The starting design is a 91-residue minibinder that lays its first and third helices against a largely helical face of the target, a winged helix-turn-helix transcriptional regulator from Cognatishimia. All structures and binding effects described here come from computation, not from measurement.

Target sequence: MTDQENQGISATNFDIADFIPYRLAVAARAYSEEVAAIYREKFGLSIPEWRVLAHLMKEGKASVRDIEARVTMEKSKVSRAADRLKDRGLLTKRADTMDRRLVHIELTEDGEALMAELIPMVIALQKDFEARLGDDLDGLDRALTRILKDDVK

Starting design: HERTLDEQTELIKEILRRVAQLPKLTLAEAEALLERKLRAAEDGRAQAARKLPSGSYQARRVYRTFEIVINFIRRILARVRRERREQAARQ

The two are predicted to dock like this:
């Protein structure tokens, strides 16, 4: 089949844009950038400030050391972001009663009010993403679960 | 009446909207509000837990969101109760 033979050449044209692991990386970066524009515009939060608050949303309270370990940020960036949030009146920093080298971060009353607005924003972002995927959502979740279960060490 | 996952999401948003009003309240008002919203969130979590066997991502997300909200309210309630005790002790 002459027509079939001519089409076989197209199957050898590798394009990294079709490589699924690369596509996952691009998609994750694009979504993260989309989210950053939203919280910057709505709450005036920098990326480091957002990451500190997002960690506190999950963990409630944390030391600077805990945040550094869990978030891909240098300790100096965590400390500076916490200081900017403190200067805005949104959190306090307190030395541990047992180990004064350990610094704990805790929300103020104004910080609690901000957190109560941030959580609905996260819910809305999650629902928007889910709506964009529609019927494909559970399939993607199953695929990610398999990838992360088998490869995470 | 059992809530759908969308209705439970709206319950979470309403709870958080009311918690955002806390700076405008007295400590006594804040404690009462937080206790009511904690009970509503715990009820919502129990209802959401019944949907977990479906295996859907949305059911899992709603359940985990109630856990976040419950822990958030509990921490604030503990702070408000402590401040009330301290205020009473100064009188």
């Amino acid at each position: 089949m002459t027509d079939q033979e001519n089409q076989g050449i197209s199957a050898t044209n590798f394009d990294i844009a079709d490589f699924i692991p690369y596509r996952l990386a691009v998609a994750a970066r694009a979504y993260s950038e989309e989210v950053a524009a939203i919280y910057r515009e709505k709450f005036g939060l920098s990326i480091p400030e957002w990451r500190v608050l997002a960690h506190l949303m999950k963990e409630g309270k944390a030391s600077v050391r805990d945040i550094e370990a869990r978030v891909t940020m240098e300790k100096s960036k965590v400390s500076r972001a916490a200081d900017r949030l403190k200067d805005r009146g949104l959190l306090t920093k307190r030395a541990d009663t047992m180990d004064r080298r350990l610094v704990h971060i805790e929300l103020t009353e104004d910080g609690e009010a901000l957190m109560a607005e941030l959580i609905p924003m996260v819910i809305a972002l999650q629902k928007d993403f889910e709506a964009r995927l529609g019927d494909d959502l559970d399939g993607l979740d199953r695929a990610l679960t398999r990838i992360l279960k088998d490869d995470v060490k | 009446h059992e809530r759908t996952l969308d209705e439970q999401t709206e319950l979470i948003k309403e709870i958080l909207r009311r918690v955002a009003q806390l700076p405008k309240l007295t400590l006594a008002e804040a404690e009462a509000l937080l206790e009511r919203k904690l009970r509503a969130a715990e009820d919502g979590r129990a209802q959401a837990a019944r949907k977990l066997p479906s295996g859907s991502y949305q059911a899992r997300r709603v359940y985990r969101t109630f856990e976040i909200v419950i822990n958030f309210i509990r921490r604030i309630l503990a702070r408000v109760r402590r401040e009330r005790r301290e205020q009473a002790a100064r009188q």

On binder helix 1, Thr9, Ile12 and Leu16 rest against the target's Lys127, Ile123, Ile119 and Pro120. On helix 3, Tyr57 and Phe72 supply aromatic packing, while Arg60, Arg61 and Arg79 form salt bridges with the target's Asp141, Glu130 and Glu112, respectively. This design is the first running best.

## Mutant 1

If Val69Met with Phe72Lys is tested, it should come out far behind the running best. Val69 only grazes the target, but Phe72 covers its Glu112, Met115, Ala116 and Ile119. A charged lysine probably suits this mostly nonpolar patch poorly, although the mutant has no reliable pose to confirm it.

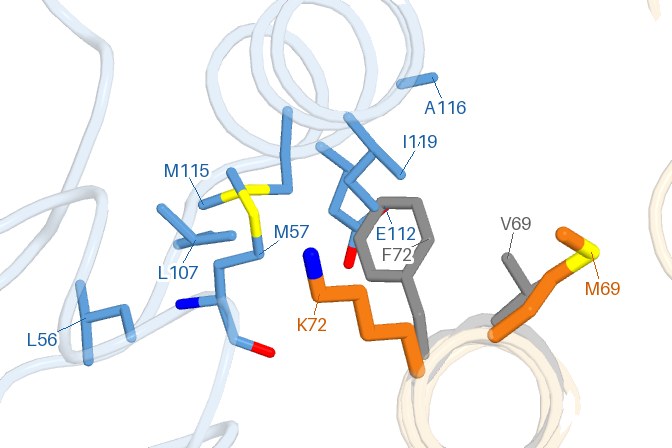
Phe72Lys and Val69Met overlaid on the earlier pose, with old side chains gray, new ones orange, and target residues, including Met115 and Ile119, blue. Dashes in these pictures mark polar contacts in a single prediction; the text goes by what most predictions agree on, which may be fewer bonds.

## Mutant 2

Benchmarked against the running best, the Lys13Asp and Pro23Gln variant ranks far lower for predicted binding. Lys13 and Pro23 merely brush the target's Ile123 and Ala113, and no dependable pose emerges. Aspartate reverses a charge and favors helices less than lysine, but such faint contacts do not explain the loss.

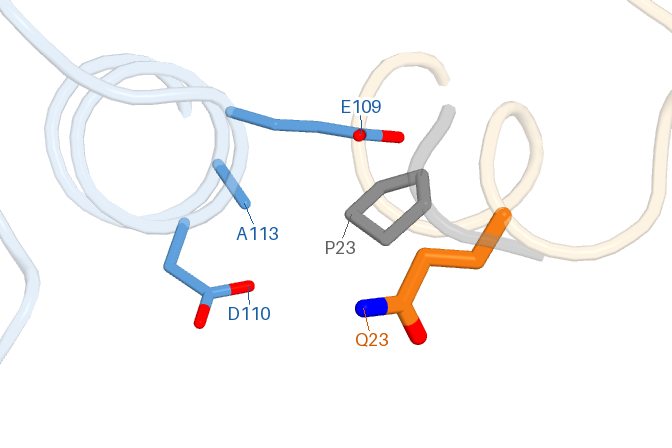
Pro23Gln overlaid on the earlier pose, near the target's Glu109, Asp110 and Ala113.

## Mutant 3

With Tyr57Leu and Phe72Ile, the modelled complex seems far more loosely bound. Leu57 keeps the target's Leu137 and Asp141 but loses the packing on Glu130 and the backbone hydrogen bond to Asp138. Ile72 only skims the target's Ile119. Binder Arg75 gains a salt bridge to the target's Glu112, apparently too little to replace two broad rings.

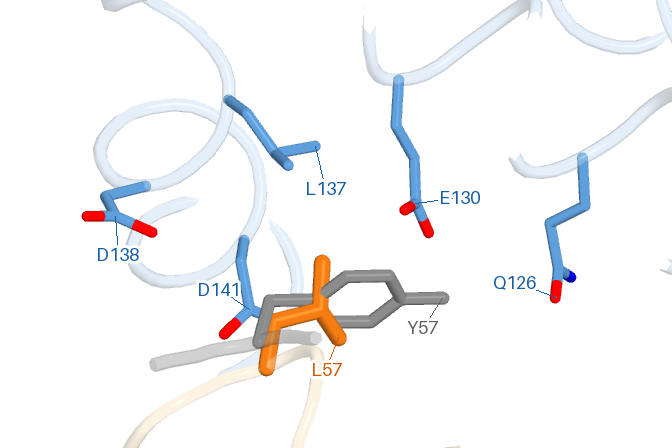
Tyr57Leu beside the target's Glu130, Leu137, Asp138 and Asp141.

## Mutant 4

With the running best as the baseline, combining Asp6Tyr, Ala20Gly and Arg79Asn sharply lowers predicted affinity. Asp6 has no stable contact, and Ala20 lightly meets the target's Ala116. Glycine may loosen helix 1, and neutral asparagine cannot keep Arg79's salt bridge to the target's Glu112. With the pose uncertain, neither explanation is established.

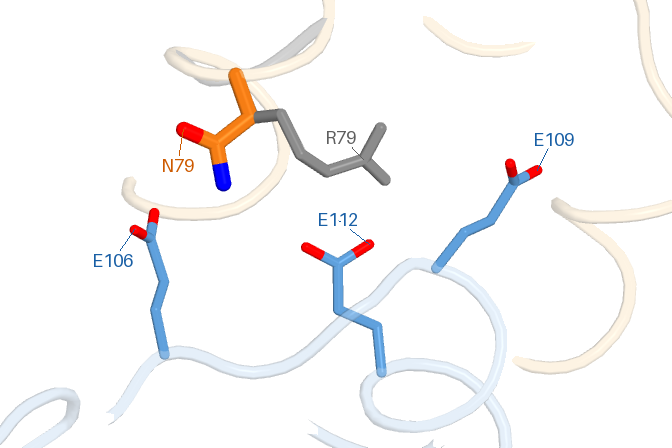
Arg79Asn overlaid on the earlier pose, near the target's Glu109 and Glu112.

## Mutant 5

If Ile68Thr, Arg75Asn and Arg79Ala are tested together, they should finish well behind the running best. The original residues lean on the target's Met57, Gly60 and Glu112, respectively. The mutant finds no convincing placement, plausibly because it shortens all three side chains and removes positive charge beside an acidic surface.

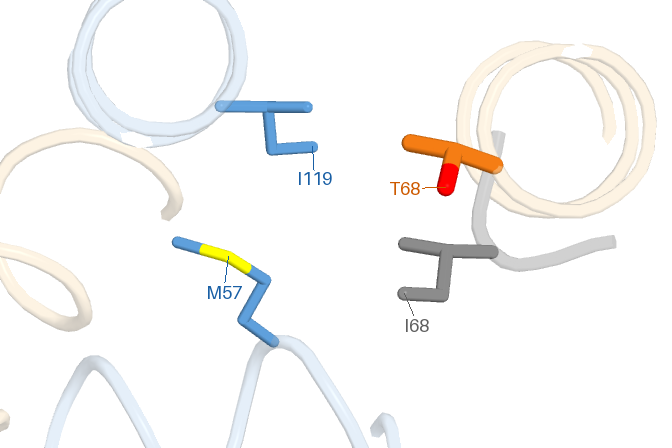
Ile68Thr overlaid on the earlier pose, near the target's Met57 and Ile119.

## Mutant 6

The Pro23Gln and Ser56Arg variant ranks above the running best for predicted binding. Unlike proline, Gln23 can donate a hydrogen bond, and it makes one to the target's Asp110. Arg56, in a loop, has only the glancing contact with the target's Asp138 that serine had, though its charge may suit this acidic region. Binder Lys13 also settles against the target's Ile123.

Neither mutation can be credited alone, but Gln23 is evidently tolerated, which points suspicion at Asp13 in mutant 2. Both mutations carry forward in the new running best.

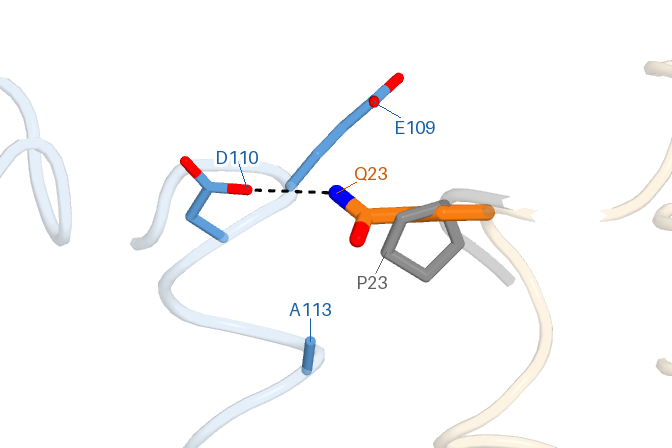
Pro23Gln beside the target's Glu109, Asp110 and Ala113.

## Mutant 7

With Lys13Thr and Arg60Glu, the complex is expected to be much more loosely bound, and its pose is unresolved. Threonine replaces the long side chain resting on the target's Ile123. Glutamate puts a negative charge where Arg60 pairs with the target's Asp141, probably exchanging attraction for repulsion.

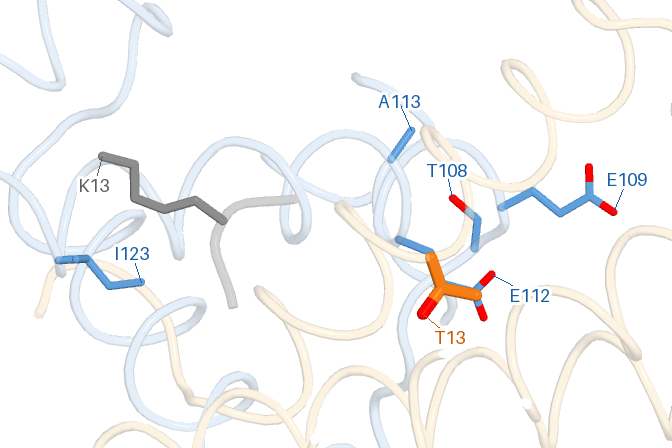
Lys13Thr overlaid on the earlier pose, with the target's Glu109, Glu112, Ala113 and Ile123.

## Mutant 8

Relative to the running best, Arg60Lys with Arg61Gln greatly lowers computed affinity. Neither new residue holds a steady contact, so the salt bridges to the target's Asp141 and Glu130 disappear. The binder shifts, and Gln23 loses its hydrogen bond to the target's Asp110. Keeping a positive charge at position 60 is not enough in this pairing.

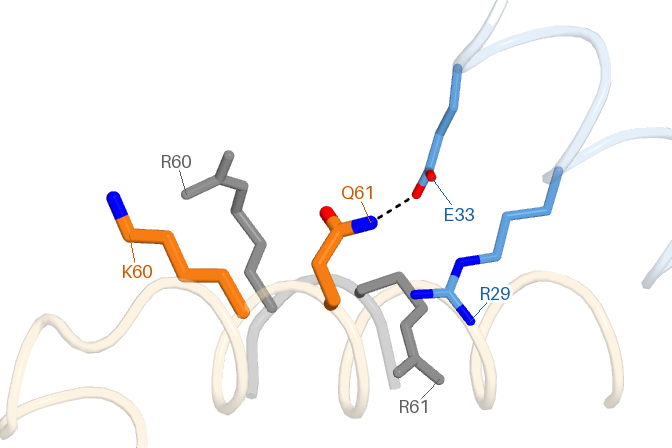
Arg61Gln and Arg60Lys, with the old binder overlaid on the new pose, near the target's Arg29 and Glu33.

## Mutant 9

If Phe72Asn with Arg75Tyr is tested, it should trail the running best by a wide margin. Small, polar asparagine is unlikely to cover the target's Met115 and Ile119 as the ring does. Tyrosine displaces an arginine that now hydrogen-bonds to the backbone of the target's Glu59. No trustworthy pose separates these effects.

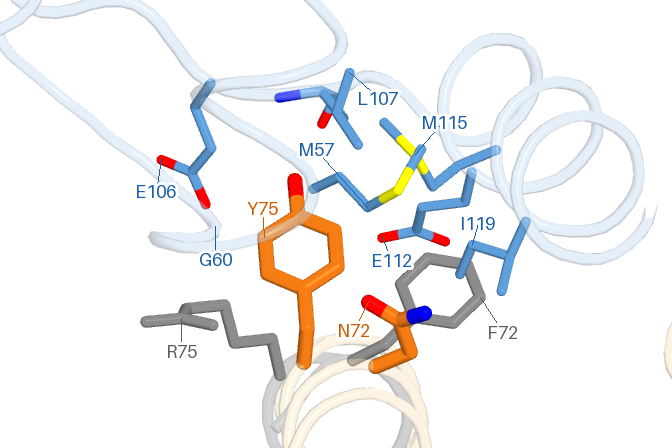
Phe72Asn and Arg75Tyr overlaid on the earlier pose, near the target's Gly60, Met115 and Ile119.

## Mutant 10

Benchmarked against the running best, the Tyr57Lys, Phe72Arg and Arg75Tyr variant ranks much lower for predicted binding and has no settled pose. Both packing rings give way to flexible, charged chains, and Arg75 is again removed. Although the target has acidic residues nearby, added positive charge seems a poor substitute for packing on its Leu137 and Ile119.

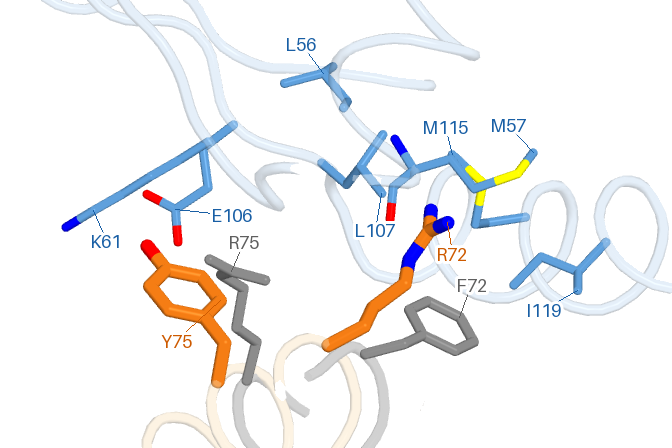
Phe72Arg and Arg75Tyr overlaid on the earlier pose, near the target's Met57, Met115 and Ile119.

## Mutant 11

With Ala20Leu and Tyr57Leu, the modelled complex appears far looser. Leu20 reaches the target's Ala113, Ala116 and Glu117, and binder Asp6 gains a salt bridge to its Lys127. However, Leu57 again gives up the target's Glu130 and Asp138, while Gln23 loses its hydrogen bond and Phe72 leaves the target's Ile119. Extra contact in one place need not improve the whole interface.

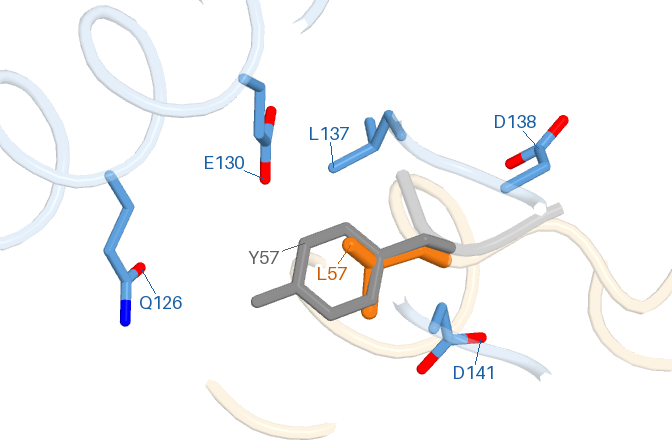
Tyr57Leu among the target's Gln126, Glu130, Leu137 and Asp141.

## Mutant 12

Taking the running best as the baseline, Glu10Met, Lys13Trp and Phe72Trp together lower predicted affinity steeply. Methionine removes a negative charge near the target's Lys127, and the tryptophans add bulk where Lys13 and Phe72 already touch the target. Crowding is plausible, but there is no firm pose to show it.

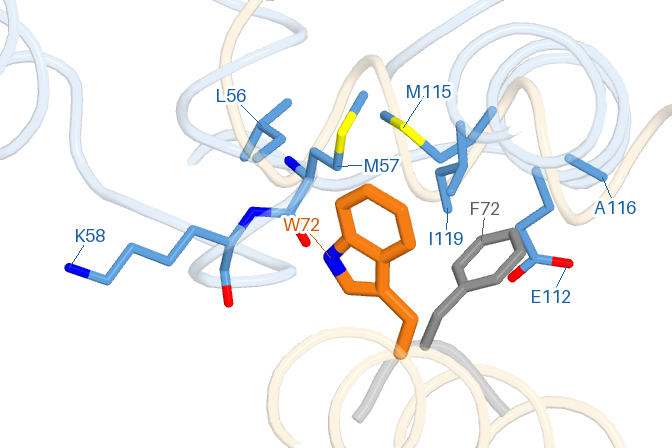
Phe72Trp overlaid on the earlier pose, near the target's Met57, Met115, Ala116 and Ile119.

## Mutant 13

If Tyr57Phe with Arg60Asn is tested, it should come out behind the running best. Phe57 preserves tyrosine's contacts, including the backbone hydrogen bond, and adds the target's Gln126. Asn60 loses the salt bridge to the target's Asp141, the likelier cause of the decline. Elsewhere, new bonds form with the target's Lys58, but Gln23's hydrogen bond and Arg79's bridge to the target's Glu112 break.

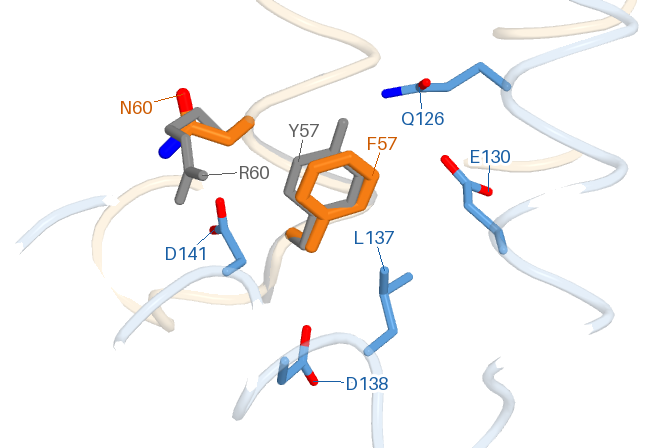
Tyr57Phe and Arg60Asn beside the target's Glu130, Leu137 and Asp141.

## Mutant 14

The Ile68Phe and Arg79Tyr variant ranks far below the running best for computed binding, with no reliable placement. Phenylalanine may be too bulky where Ile68 meets the target's Met57. Uncharged tyrosine cannot reproduce Arg79's salt bridges, which in the running best involve both the target's Glu109 and Glu112.

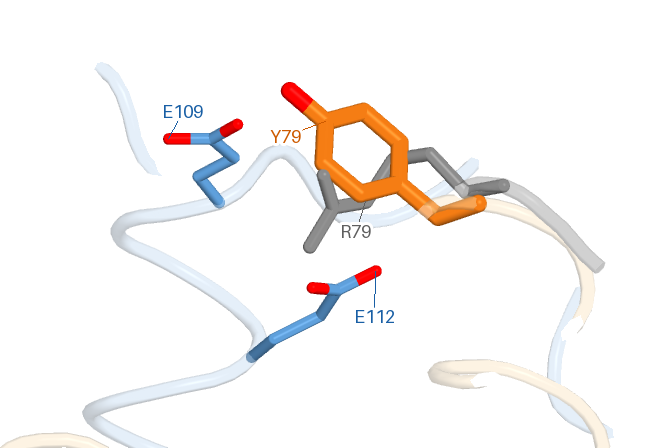
Arg79Tyr overlaid on the earlier pose, near the target's Glu109 and Glu112.

## Mutant 15

With Arg60Met and Arg61Gln, the complex is predicted to be much more weakly held, and its pose is doubtful. Both replacements are fairly long, but neither is charged. As in mutant 8, losing the salt bridges to the target's Asp141 and Glu130 probably unmoors this end of helix 3.

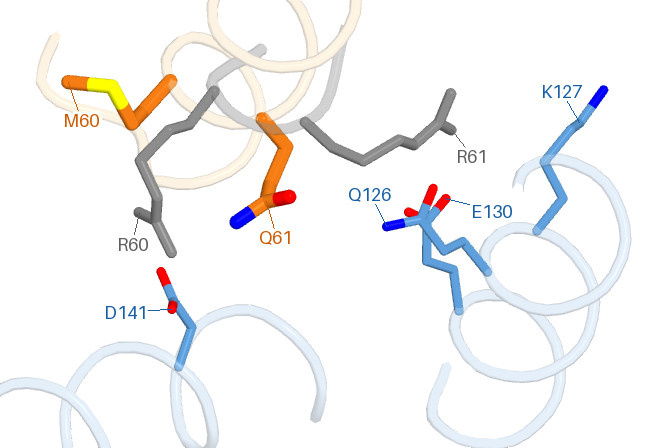
Arg61Gln and Arg60Met overlaid on the earlier pose, near the target's Glu130 and Asp141.

## Mutant 16

With the running best as the baseline, combining Lys13Ala, Glu14Asp and Tyr57Phe raises predicted affinity. Ala13 rests on the target's Pro120 instead of Ile123, while position 14 still makes no lasting contact. Phe57 retains tyrosine's contacts, so the hydroxyl appears dispensable.

Small, helix-favoring alanine may let helix 1 seat more closely. Binder Glu10 gains a salt bridge to the target's Lys127, and Leu16 and Arg17 gain packing on its Ala116 and Pro120, respectively. Helix 3 gives up some packing, and Phe72 now lies against the target's Met57 and Glu112. No mutation is isolated, and all three carry forward in the new running best.

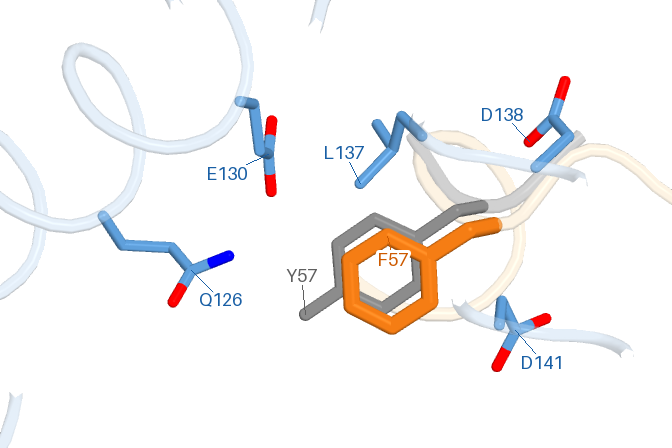
Tyr57Phe beside the target's Glu130, Leu137, Asp138 and Asp141.

## Mutant 17

If Phe72Ser with Arg75Leu is tested, it should fall far short of the running best. Serine offers little surface in place of the ring, and leucine's side chain cannot make Arg75's hydrogen bond, now to the backbone of the target's Met57. Either loss could underlie the lack of a credible pose.

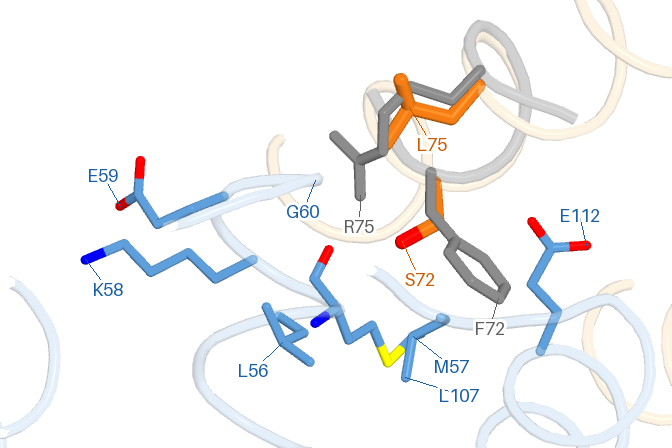
Phe72Ser and Arg75Leu overlaid on the earlier pose, near the target's Met57, Gly60 and Glu112.

## Mutant 18

Benchmarked against the running best, the Leu16Ser, Ala20Leu and Phe72Tyr variant ranks far lower for predicted binding. Tyr72 hydrogen-bonds to the backbone of the target's Glu112 and covers its Met115, Ala116 and Ile119, while Leu20 keeps alanine's partners. Ser16, however, retains only the target's Pro120, and binder Ala13, Arg17 and Val19 lose their packing. A weakened helix 1 probably outweighs the gains on helix 3.

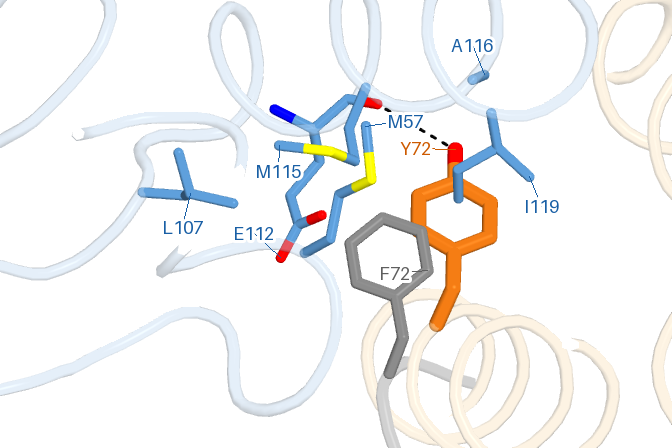
Phe72Tyr beside the target's Glu112, Met115, Ala116 and Ile119.

## What the target wants

The overall best is mutant 16, which carries Lys13Ala, Glu14Asp, Pro23Gln, Ser56Arg and Tyr57Phe. It has a confidently modelled interface and is predicted to bind far better than the start.

Final design: HERTLDEQTELIADILRRVAQLQKLTLAEAEALLERKLRAAEDGRAQAARKLPSGRFQARRVYRTFEIVINFIRRILARVRRERREQAARQ

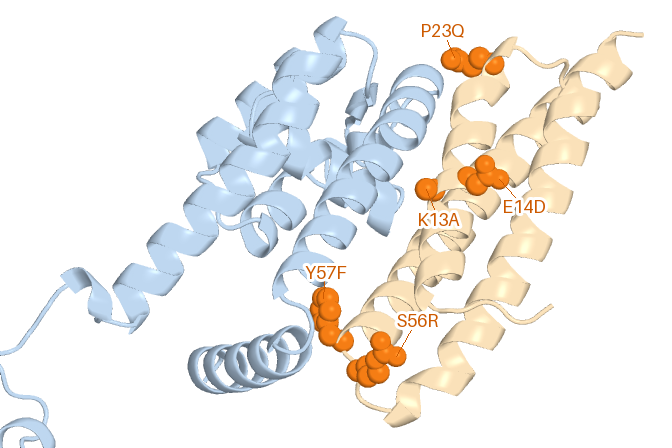
The final complex, with the target pale blue, the binder pale orange and the side chains that differ from the start as orange spheres.

Because mutations always came in groups, preferences at single positions are inferences. On binder helix 1, the predictions favor alanine at 13 and leucine at 16, against the target's nonpolar stretch of Ala116, Ile119 and Pro120. Polar contacts flank this packing, from Glu10 to the target's Lys127 and from Gln23 to its Asp110.

On helix 3, they favor phenylalanine at 57 and 72, with tyrosine also workable at 57, and isoleucine at 68. Arginines at 60, 61 and 79 meet the target's Asp141, Glu130 and Glu109/Glu112, respectively, and Arg75 bonds to its backbone. The predictions argue against removing these arginines, replacing either ring with an aliphatic or small polar side chain, or shrinking Leu16. Added bulk is no reliable gain either, as every mutant with leucine at 20, tryptophan at 13 and 72, or phenylalanine at 68 is predicted to bind far more weakly.